A binder for this NIPSNAP family protein, from the Terrabacteria group, faced a chemically mixed site. Its helices, strands and loops set tryptophans and other greasy side chains among arginines and glutamates. Covering nonpolar surface generally favors binding, but stripping water from a charge or a backbone amide is costly unless a new partner replaces it.

Target sequence: MVYELRVYRCMPGRKADVLTRFRDHTMGFFRKHGIHVVGFWETAVGELDELTYITRYESWEDREKKWGAFQADPEWHRVREKSHERGWLVEHIRTALLTATDFSPKV

Starting binder, 78 residues: GEIEDRNVSSPDQATQEELEELLKELANDPEYELSSIHPLGDNLIVIFFYKRGGIEVVVVFVREGDEWRLHSIVVDRA

All structures and effects of sequence changes were computed, and none was measured. In each round, a script made several swaps in the binder, working from the best design so far. At first that was the starting design, which the modelling could not place on the target with confidence.

## Round 1: positions 40, 43, 49, 54

Grafting Leu40 to Asn, Asn43 to Gln, Phe49 to Gly and Gly54 to Leu onto the starting design loosened its predicted grip. All four lay in strands, where glycine is generally destabilizing, but with no reliable placement before or after, contacts could not explain the loss. The swaps were dropped.

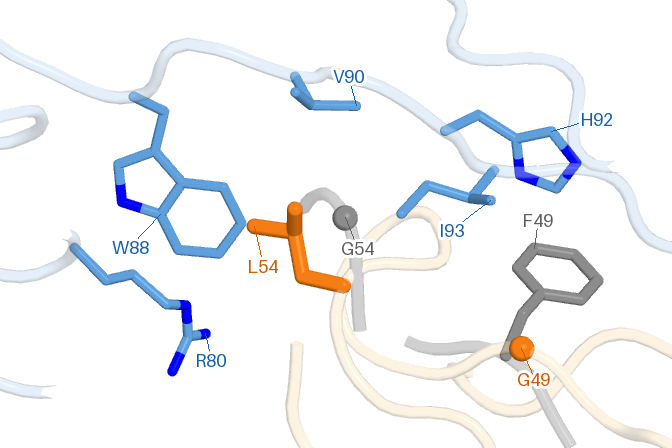
Gly54 to Leu and Phe49 to Gly with target Trp88, Val90 and Ile93; old side chains are gray, new ones orange and target residues blue. Only one of the repeated predictions is pictured each time, with dashes for its possible hydrogen bonds; the description keeps to bonds found in a majority of the models.

## Round 2: positions 43, 45, 60, 76

With Asn43 to Arg, Ile45 to Lys, Val60 to Ser and Asp76 to Tyr, predicted binding was compromised. The binding mode stayed uncertain. Trading two branched, nonpolar strand residues for polar ones may have weakened the binder's sheet, and the set was discarded.

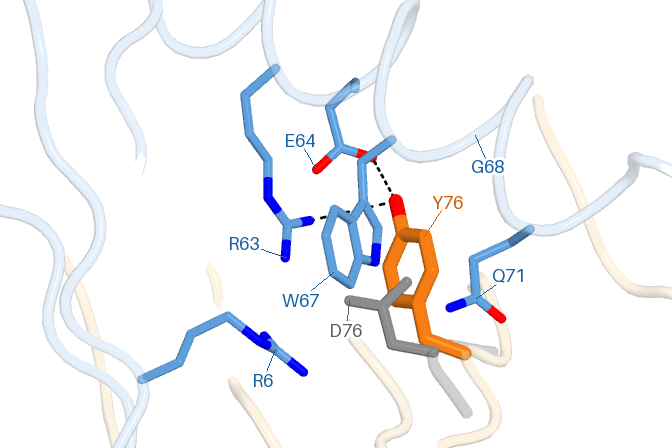
Asp76 to Tyr with target Arg6, Trp67 and Gln71.

## Round 3: positions 49, 56, 76, 77

With Phe49 to Leu, Glu56 to Phe, Asp76 to Leu and Arg77 to Glu applied, modelled binding was reduced. Two strand acids became greasy and a positive charge was reversed, but no trustworthy contacts showed which mattered. Nothing was kept.

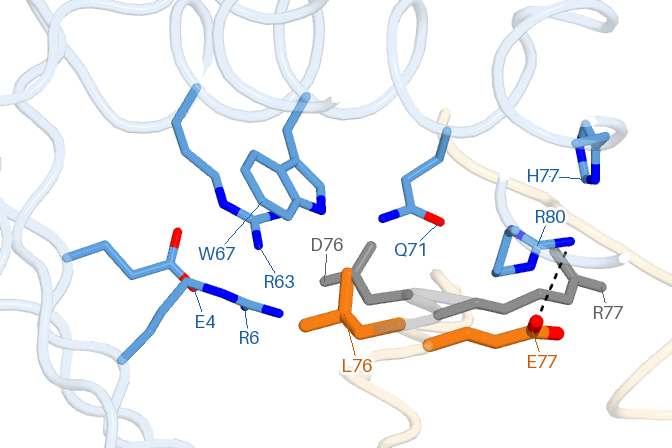
Asp76 to Leu and Arg77 to Glu with target Arg6, Trp67 and Arg80.

## Round 4: positions 54, 77

When the binder took on Gly54 to Arg and Arg77 to Ser, the computed result was a loss of binding. In effect, an arginine moved from the fourth strand to the third, leaving net charge unchanged. No clear pose emerged to explain the loss, and the starting design stayed.

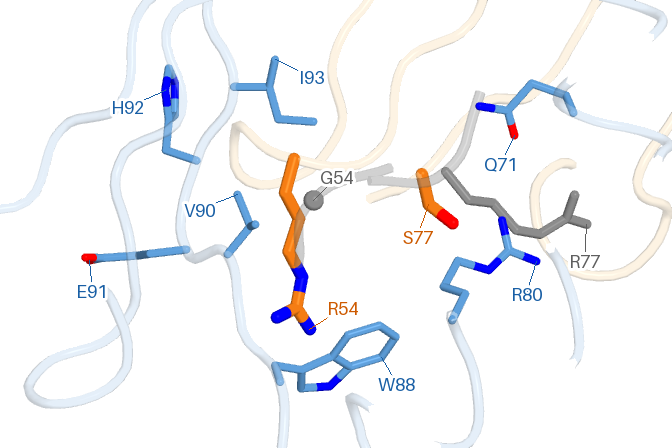
Gly54 to Arg and Arg77 to Ser with target Arg80, Trp88 and Glu91.

## Round 5: positions 40, 47, 52, 56

For the variant with Leu40 to Gly, Ile47 to Gln, Arg52 to Ala and Glu56 to Arg, expected binding was weaker than that of the best design so far. It lost two nonpolar strand side chains and a loop charge, and reversed another charge. Its position on the target remained unresolved, and it was set aside.

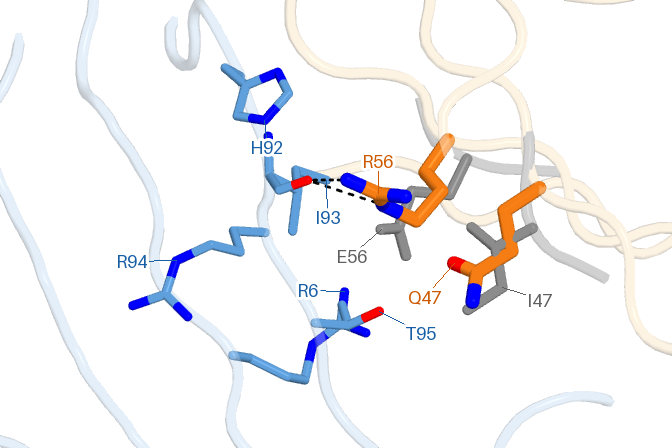
Glu56 to Arg and Ile47 to Gln with target Arg6, Ile93 and Thr95.

## Round 6: positions 40, 56

Leu40 to Ile and Glu56 to Asp left predicted complex formation about the same. Both strand swaps were conservative, one reshaping a greasy side chain and the other shortening an acid. Neither produced dependable contacts or was carried forward.

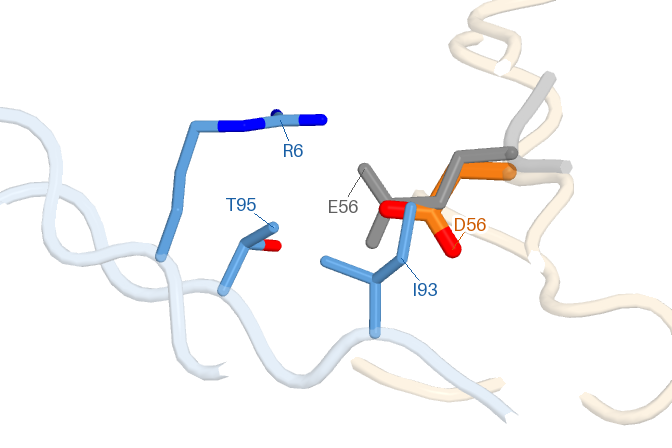
Glu56 to Asp with target Arg6, Ile93 and Thr95.

## Round 7: positions 60, 77

Grafting Val60 to Ile and Arg77 to Glu onto the best design so far loosened its modelled grip. The charge reversal, also part of round 3, was chemically the larger change, but it was not tested alone and no credible interface appeared. Both were dropped.

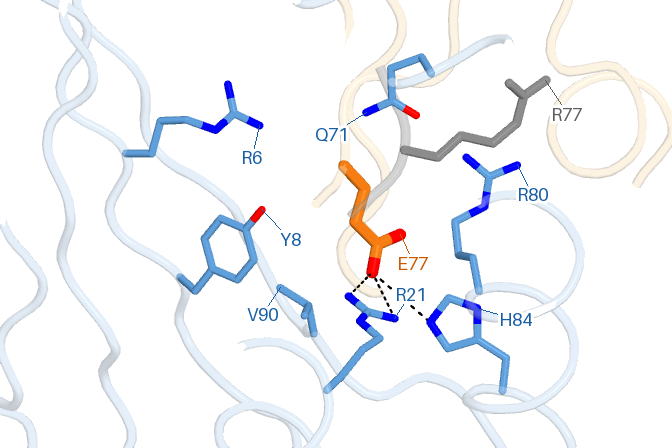
Arg77 to Glu with target Arg21, Gln71 and Arg80.

## Round 8: positions 43, 49, 54, 76

Once Asn43 to Glu, Phe49 to Met, Gly54 to Val and Asp76 to Tyr were made, computed binding suffered. The last two added bulk to the third and fourth strands, but without a settled pose no clash could be identified. The starting design remained.

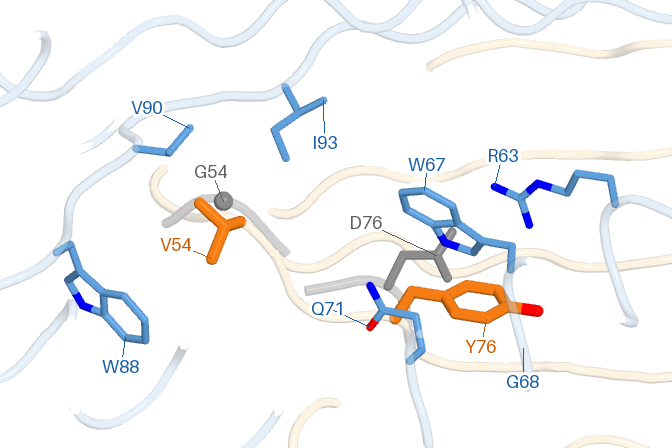
Asp76 to Tyr and Gly54 to Val with target Trp67, Gln71 and Val90.

## Round 9: positions 43, 56

With Asn43 to Ile and Glu56 to Trp applied, predicted binding was reduced. Extra nonpolar surface on a strand helps only if it finds something to cover, and neither side chain had an identifiable partner. The pair was not kept.

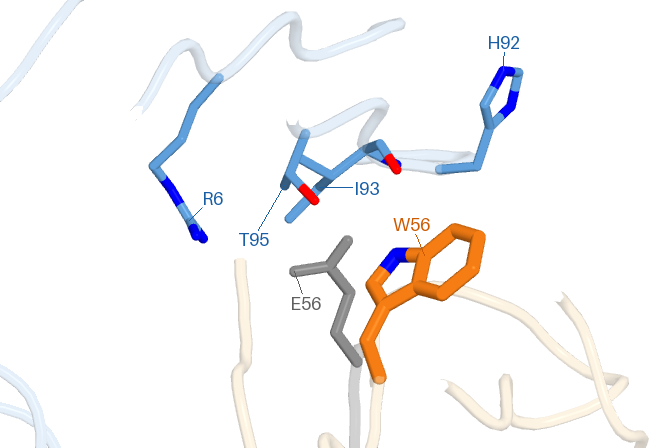
Glu56 to Trp with target Arg6, His92 and Ile93.

## Round 10: positions 49, 77

When the binder took on Phe49 to Leu and Arg77 to Tyr, the result was essentially no change in predicted binding. Where the starting design had offered no reliable contacts, Leu49 grazed target His92 and Ile93. Tyr77 lay against target Arg80 and Trp88, and its backbone hydrogen-bonded to target Gln71. An aromatic ring can suit such flat side chains, but these contacts brought no overall gain, and the swaps were left behind.

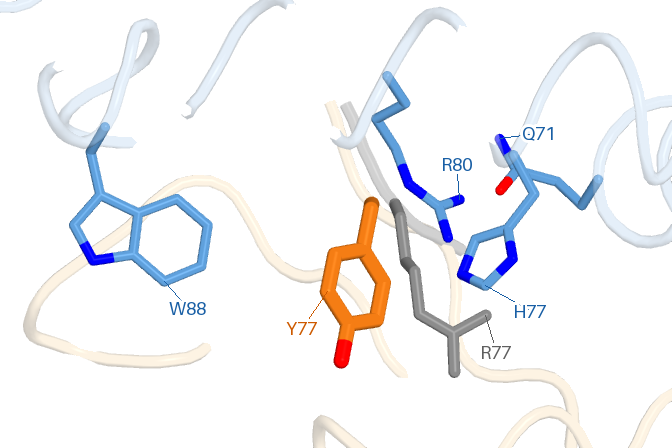
Arg77 to Tyr with target Gln71, Arg80 and Trp88.

## Round 11: positions 52, 56

For the Arg52 to Gln and Glu56 to Asp variant, expected binding was on par with the best design so far. Neutralizing the loop arginine and shortening the strand acid left the binder without a definite pose, so the tie said little about either position. Neither swap was adopted.

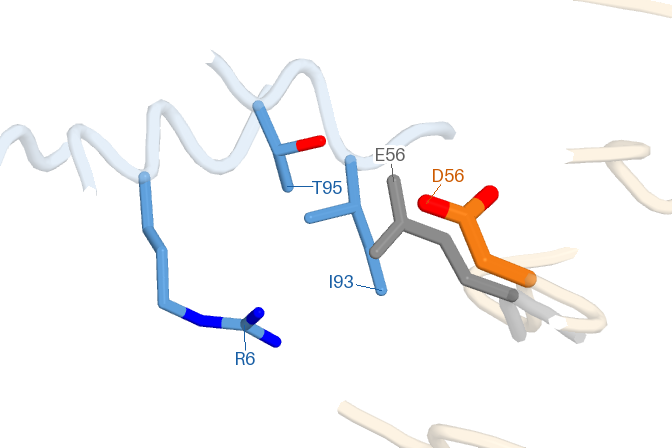
Glu56 to Asp beside target Arg6, Ile93 and Thr95.

## Round 12: positions 40, 52

Leu40 to Val and Arg52 to Asn left modelled complex formation largely unaffected. A smaller nonpolar residue in the first strand and an uncharged one in the loop gave no contacts firm enough to interpret. The starting design stayed.

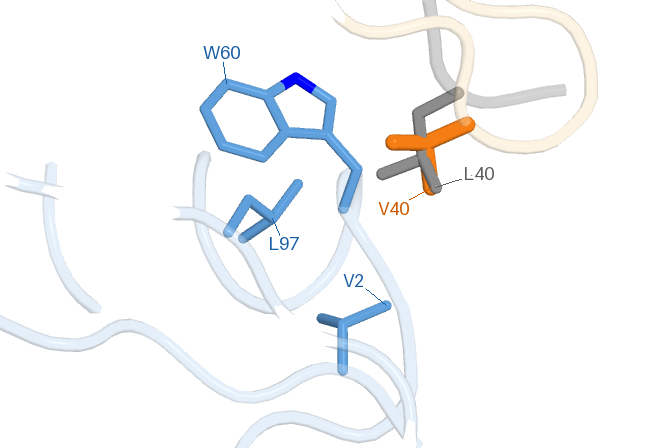
Leu40 to Val with target Val2, Trp60 and Leu97.

## Round 13: positions 7, 38, 52, 76

Grafting Asn7 to Leu, His38 to Trp, Arg52 to Tyr and Asp76 to Gln onto the best design so far left its predicted grip roughly unchanged. Despite larger rings in a strand and a loop, the binder still could not be placed reliably. The set was dropped.

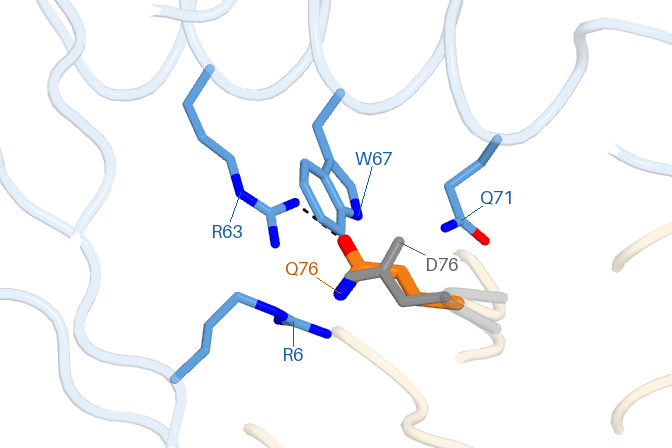
Asp76 to Gln with target Arg6, Trp67 and Gln71.

## Round 14: positions 49, 56

With Phe49 to Arg and Glu56 to Lys made, computed binding was compromised. Positive charge on these neighboring strands might have been unwelcome at an arginine-rich site, though no dependable pose supported that inference. Both were discarded.

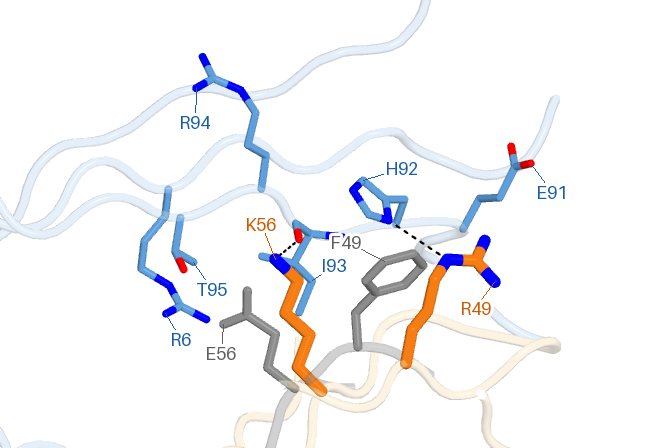
Glu56 to Lys and Phe49 to Arg with target Arg6, Glu91 and Arg94.

## Round 15: positions 58, 76

With Val58 to Thr and Asp76 to Phe applied, predicted binding was greatly enhanced, and this became the best design so far. The binder now had a defined pose. Thr58, in the third strand, rested on target Trp60, while Phe76, in the fourth, nestled among target Trp67, Phe70, Trp76 and Ile93.

A phenyl ring suits such a nonpolar cluster, and threonine keeps valine's strand-friendly branching while adding a hydroxyl. Neither swap could be credited alone. Tyrosine and leucine at 76 had appeared in poorer variants, alongside other swaps, so greasiness there was no guarantee.

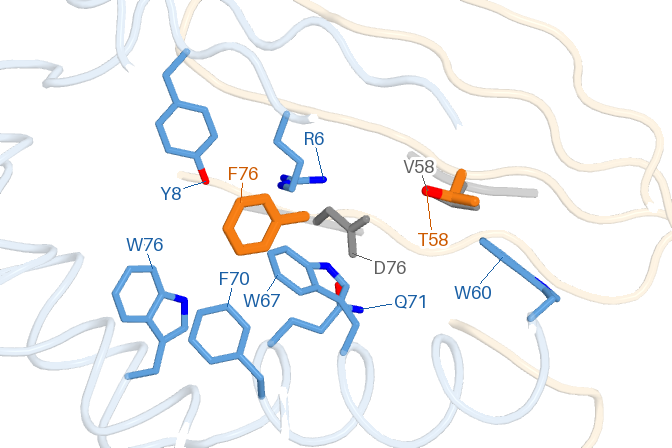
Asp76 to Phe and Val58 to Thr with target Trp60, Trp67, Phe70 and Trp76.

## Round 16: positions 54, 75, 76, 77

When the binder took on Gly54 to Tyr, Val75 to Ile, Phe76 to Trp and Arg77 to Leu, the predicted result was a large loss of binding. The pose became uncertain again. Previously, Gly54 had paired its backbone with those of target Val90 and Glu91, and Phe76 had sat in the aromatic cluster. The backbones of Val75 and Arg77 had hydrogen-bonded to target Gln71 and Arg80, respectively.

Leu77 removed a positive charge from beside target Arg80, but any relief was outweighed. Added bulk at 54, 75 or 76 may have prevented a close fit. The round 15 design stayed.

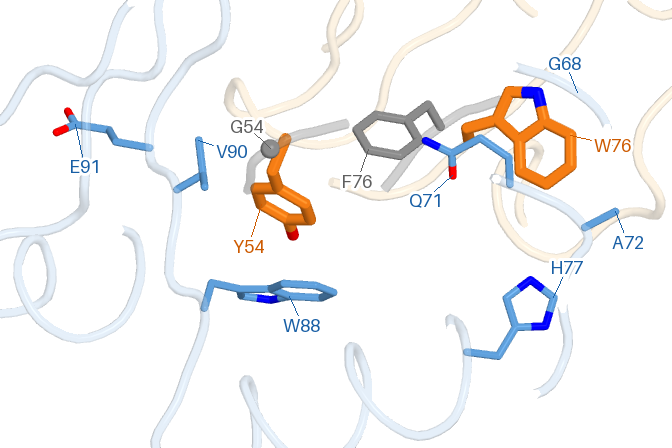
Phe76 to Trp and Gly54 to Tyr with target Gln71, Trp88, Val90 and Glu91.

## Round 17: positions 38, 44, 50, 76

For the variant with His38 to Asn, Leu44 to Arg, Tyr50 to Asp and Phe76 to Asp, expected binding was far stronger, making it the best design so far. In the first strand, Asn38 preserved histidine's packing and hydrogen bond at target Leu97 but no longer covered target Ala96. In the second, Arg44 still lay on target Trp60 and added a salt bridge to target Glu61, as its long stem and charged tip allow. Asp50 retained a hydrogen bond to target His92 and traded packing there for packing on target Ile93, also bonding to that residue's backbone.

Asp76, the original residue, gave up the aromatic cluster for a hydrogen bond to target Trp67 and contact with target Gln71, so phenylalanine was dispensable in this setting. Elsewhere, binder Ser35 gained a bond to the backbone of target Thr95, binder Ser36 and Phe48 reached target Ala96, and binder Glu56 no longer sat close to the like charge of target Glu4. Hydrogen bonds from binder Gly54 to target Glu91 and from binder Ser72 to target Glu64 were lost. Better polar pairing plausibly explained the gain, though no swap was isolated.

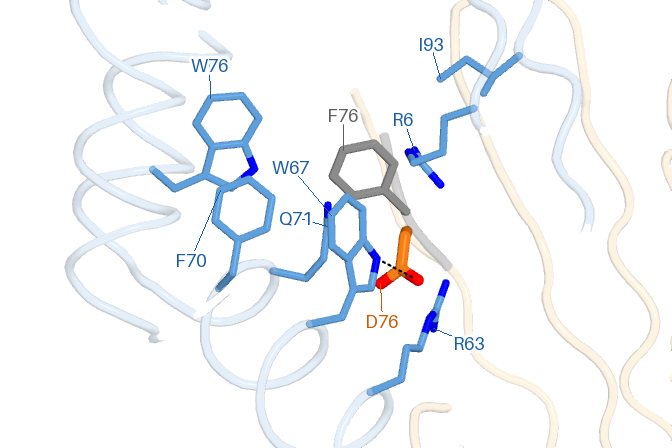
Phe76 to Asp with target Trp67, Phe70, Gln71 and Trp76.

## Round 18: positions 34, 44, 48, 51

Leu34 to Phe, Arg44 to Glu, Phe48 to Tyr and Lys51 to Glu strongly disfavored predicted complex formation. Phe34 only brushed target Arg94, losing leucine's backbone hydrogen bond. Glu44 lost the salt bridge to target Glu61 and most contact with target Trp60, as might be expected of an acid placed near another acid. Tyr48 kept its packing and added a hydrogen bond to target Glu4, while position 51 remained marginal.

Binder Asp50 also lost its bond to the backbone of target Ile93, and binder Arg52 stopped packing against target Met11 and Glu91. The damage thus spread beyond the swapped strand positions, and the round 17 design stayed.

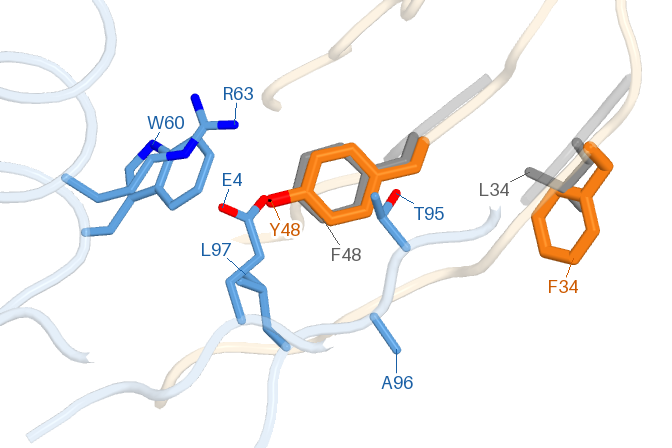
Phe48 to Tyr and Leu34 to Phe with target Glu4, Trp60, Thr95 and Leu97.

## Round 19: positions 38, 54

Grafting Asn38 to Asp and Gly54 to His onto the best design so far sharply loosened its predicted grip. Asp38 lost asparagine's hold on target Leu97, perhaps because a carboxylate cannot donate a hydrogen bond. His54 leaned on target Trp88 in place of glycine's backbone pairing with target Val90.

The binder shifted, and its Ser35 and Ser36 lost their contacts with target Thr95 and Ala96. New links from binder Gly53, Ser72 and Asp76 to target Ile93, Glu64 and Arg6, respectively, did not compensate. Both swaps were dropped.

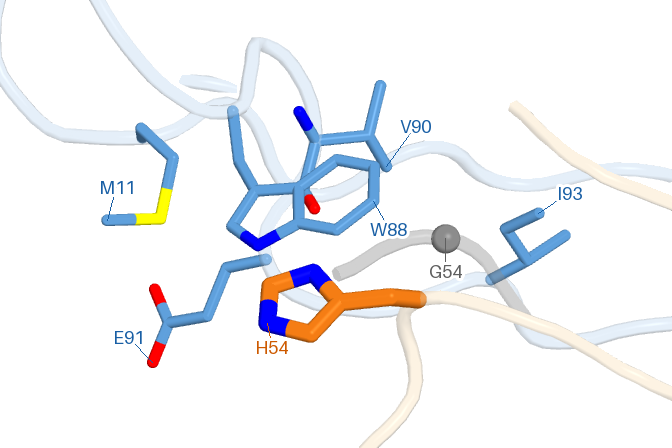
Gly54 to His with target Trp88, Val90 and Glu91.

## What the predictions favored

The best design overall came from round 17, with a confidently modelled interface and far stronger predicted binding than the start. It carried His38 to Asn, Leu44 to Arg, Tyr50 to Asp and Val58 to Thr.

Final binder: GEIEDRNVSSPDQATQEELEELLKELANDPEYELSSINPLGDNRIVIFFDKRGGIEVTVVFVREGDEWRLHSIVVDRA

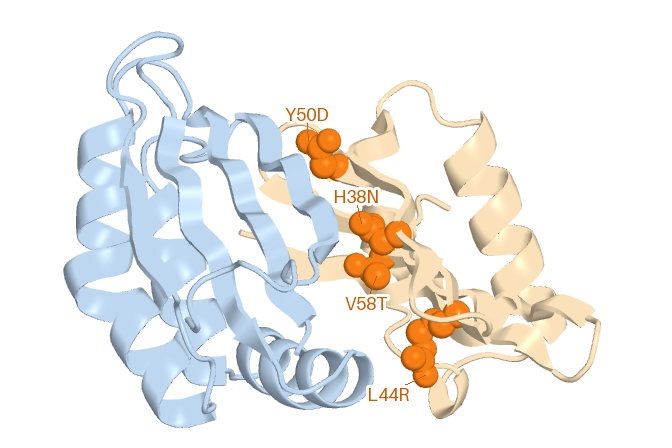
The final complex, with the target pale blue, the binder pale orange and side chains that differ from the start as orange spheres.

The predictions favored a binder that hydrogen-bonded along the target's stretch from Val90 to Leu97. Small polar side chains (binder Ser35, Ser36, Asn38 and Asp50) met the target backbone, while binder Gly53 and Gly54 paired backbone to backbone. Target Trp60 was covered by nonpolar surface from binder Leu40, Val46, Phe48, Thr58 and Val60, with the first three also reaching target Leu97.

Complementary charges accompanied this packing: binder Arg44 with target Glu61, binder Arg52 with target Glu91, and binder Glu56 with target Arg6. At the binder's tail, Asp76 accepted a hydrogen bond from target Trp67, and the backbone of Arg77 and Ala78 engaged target Gln71, Arg80 and Arg21.

Since swaps always came in groups, the cautions were inferences. The predictions favored keeping glycine at binder position 54, where every replacement appeared in a poorer design, and an acid at 56, where basic or aromatic residues did likewise. They also argued against acids at 38 and 44, and against adding bulk at the expense of backbone hydrogen bonds.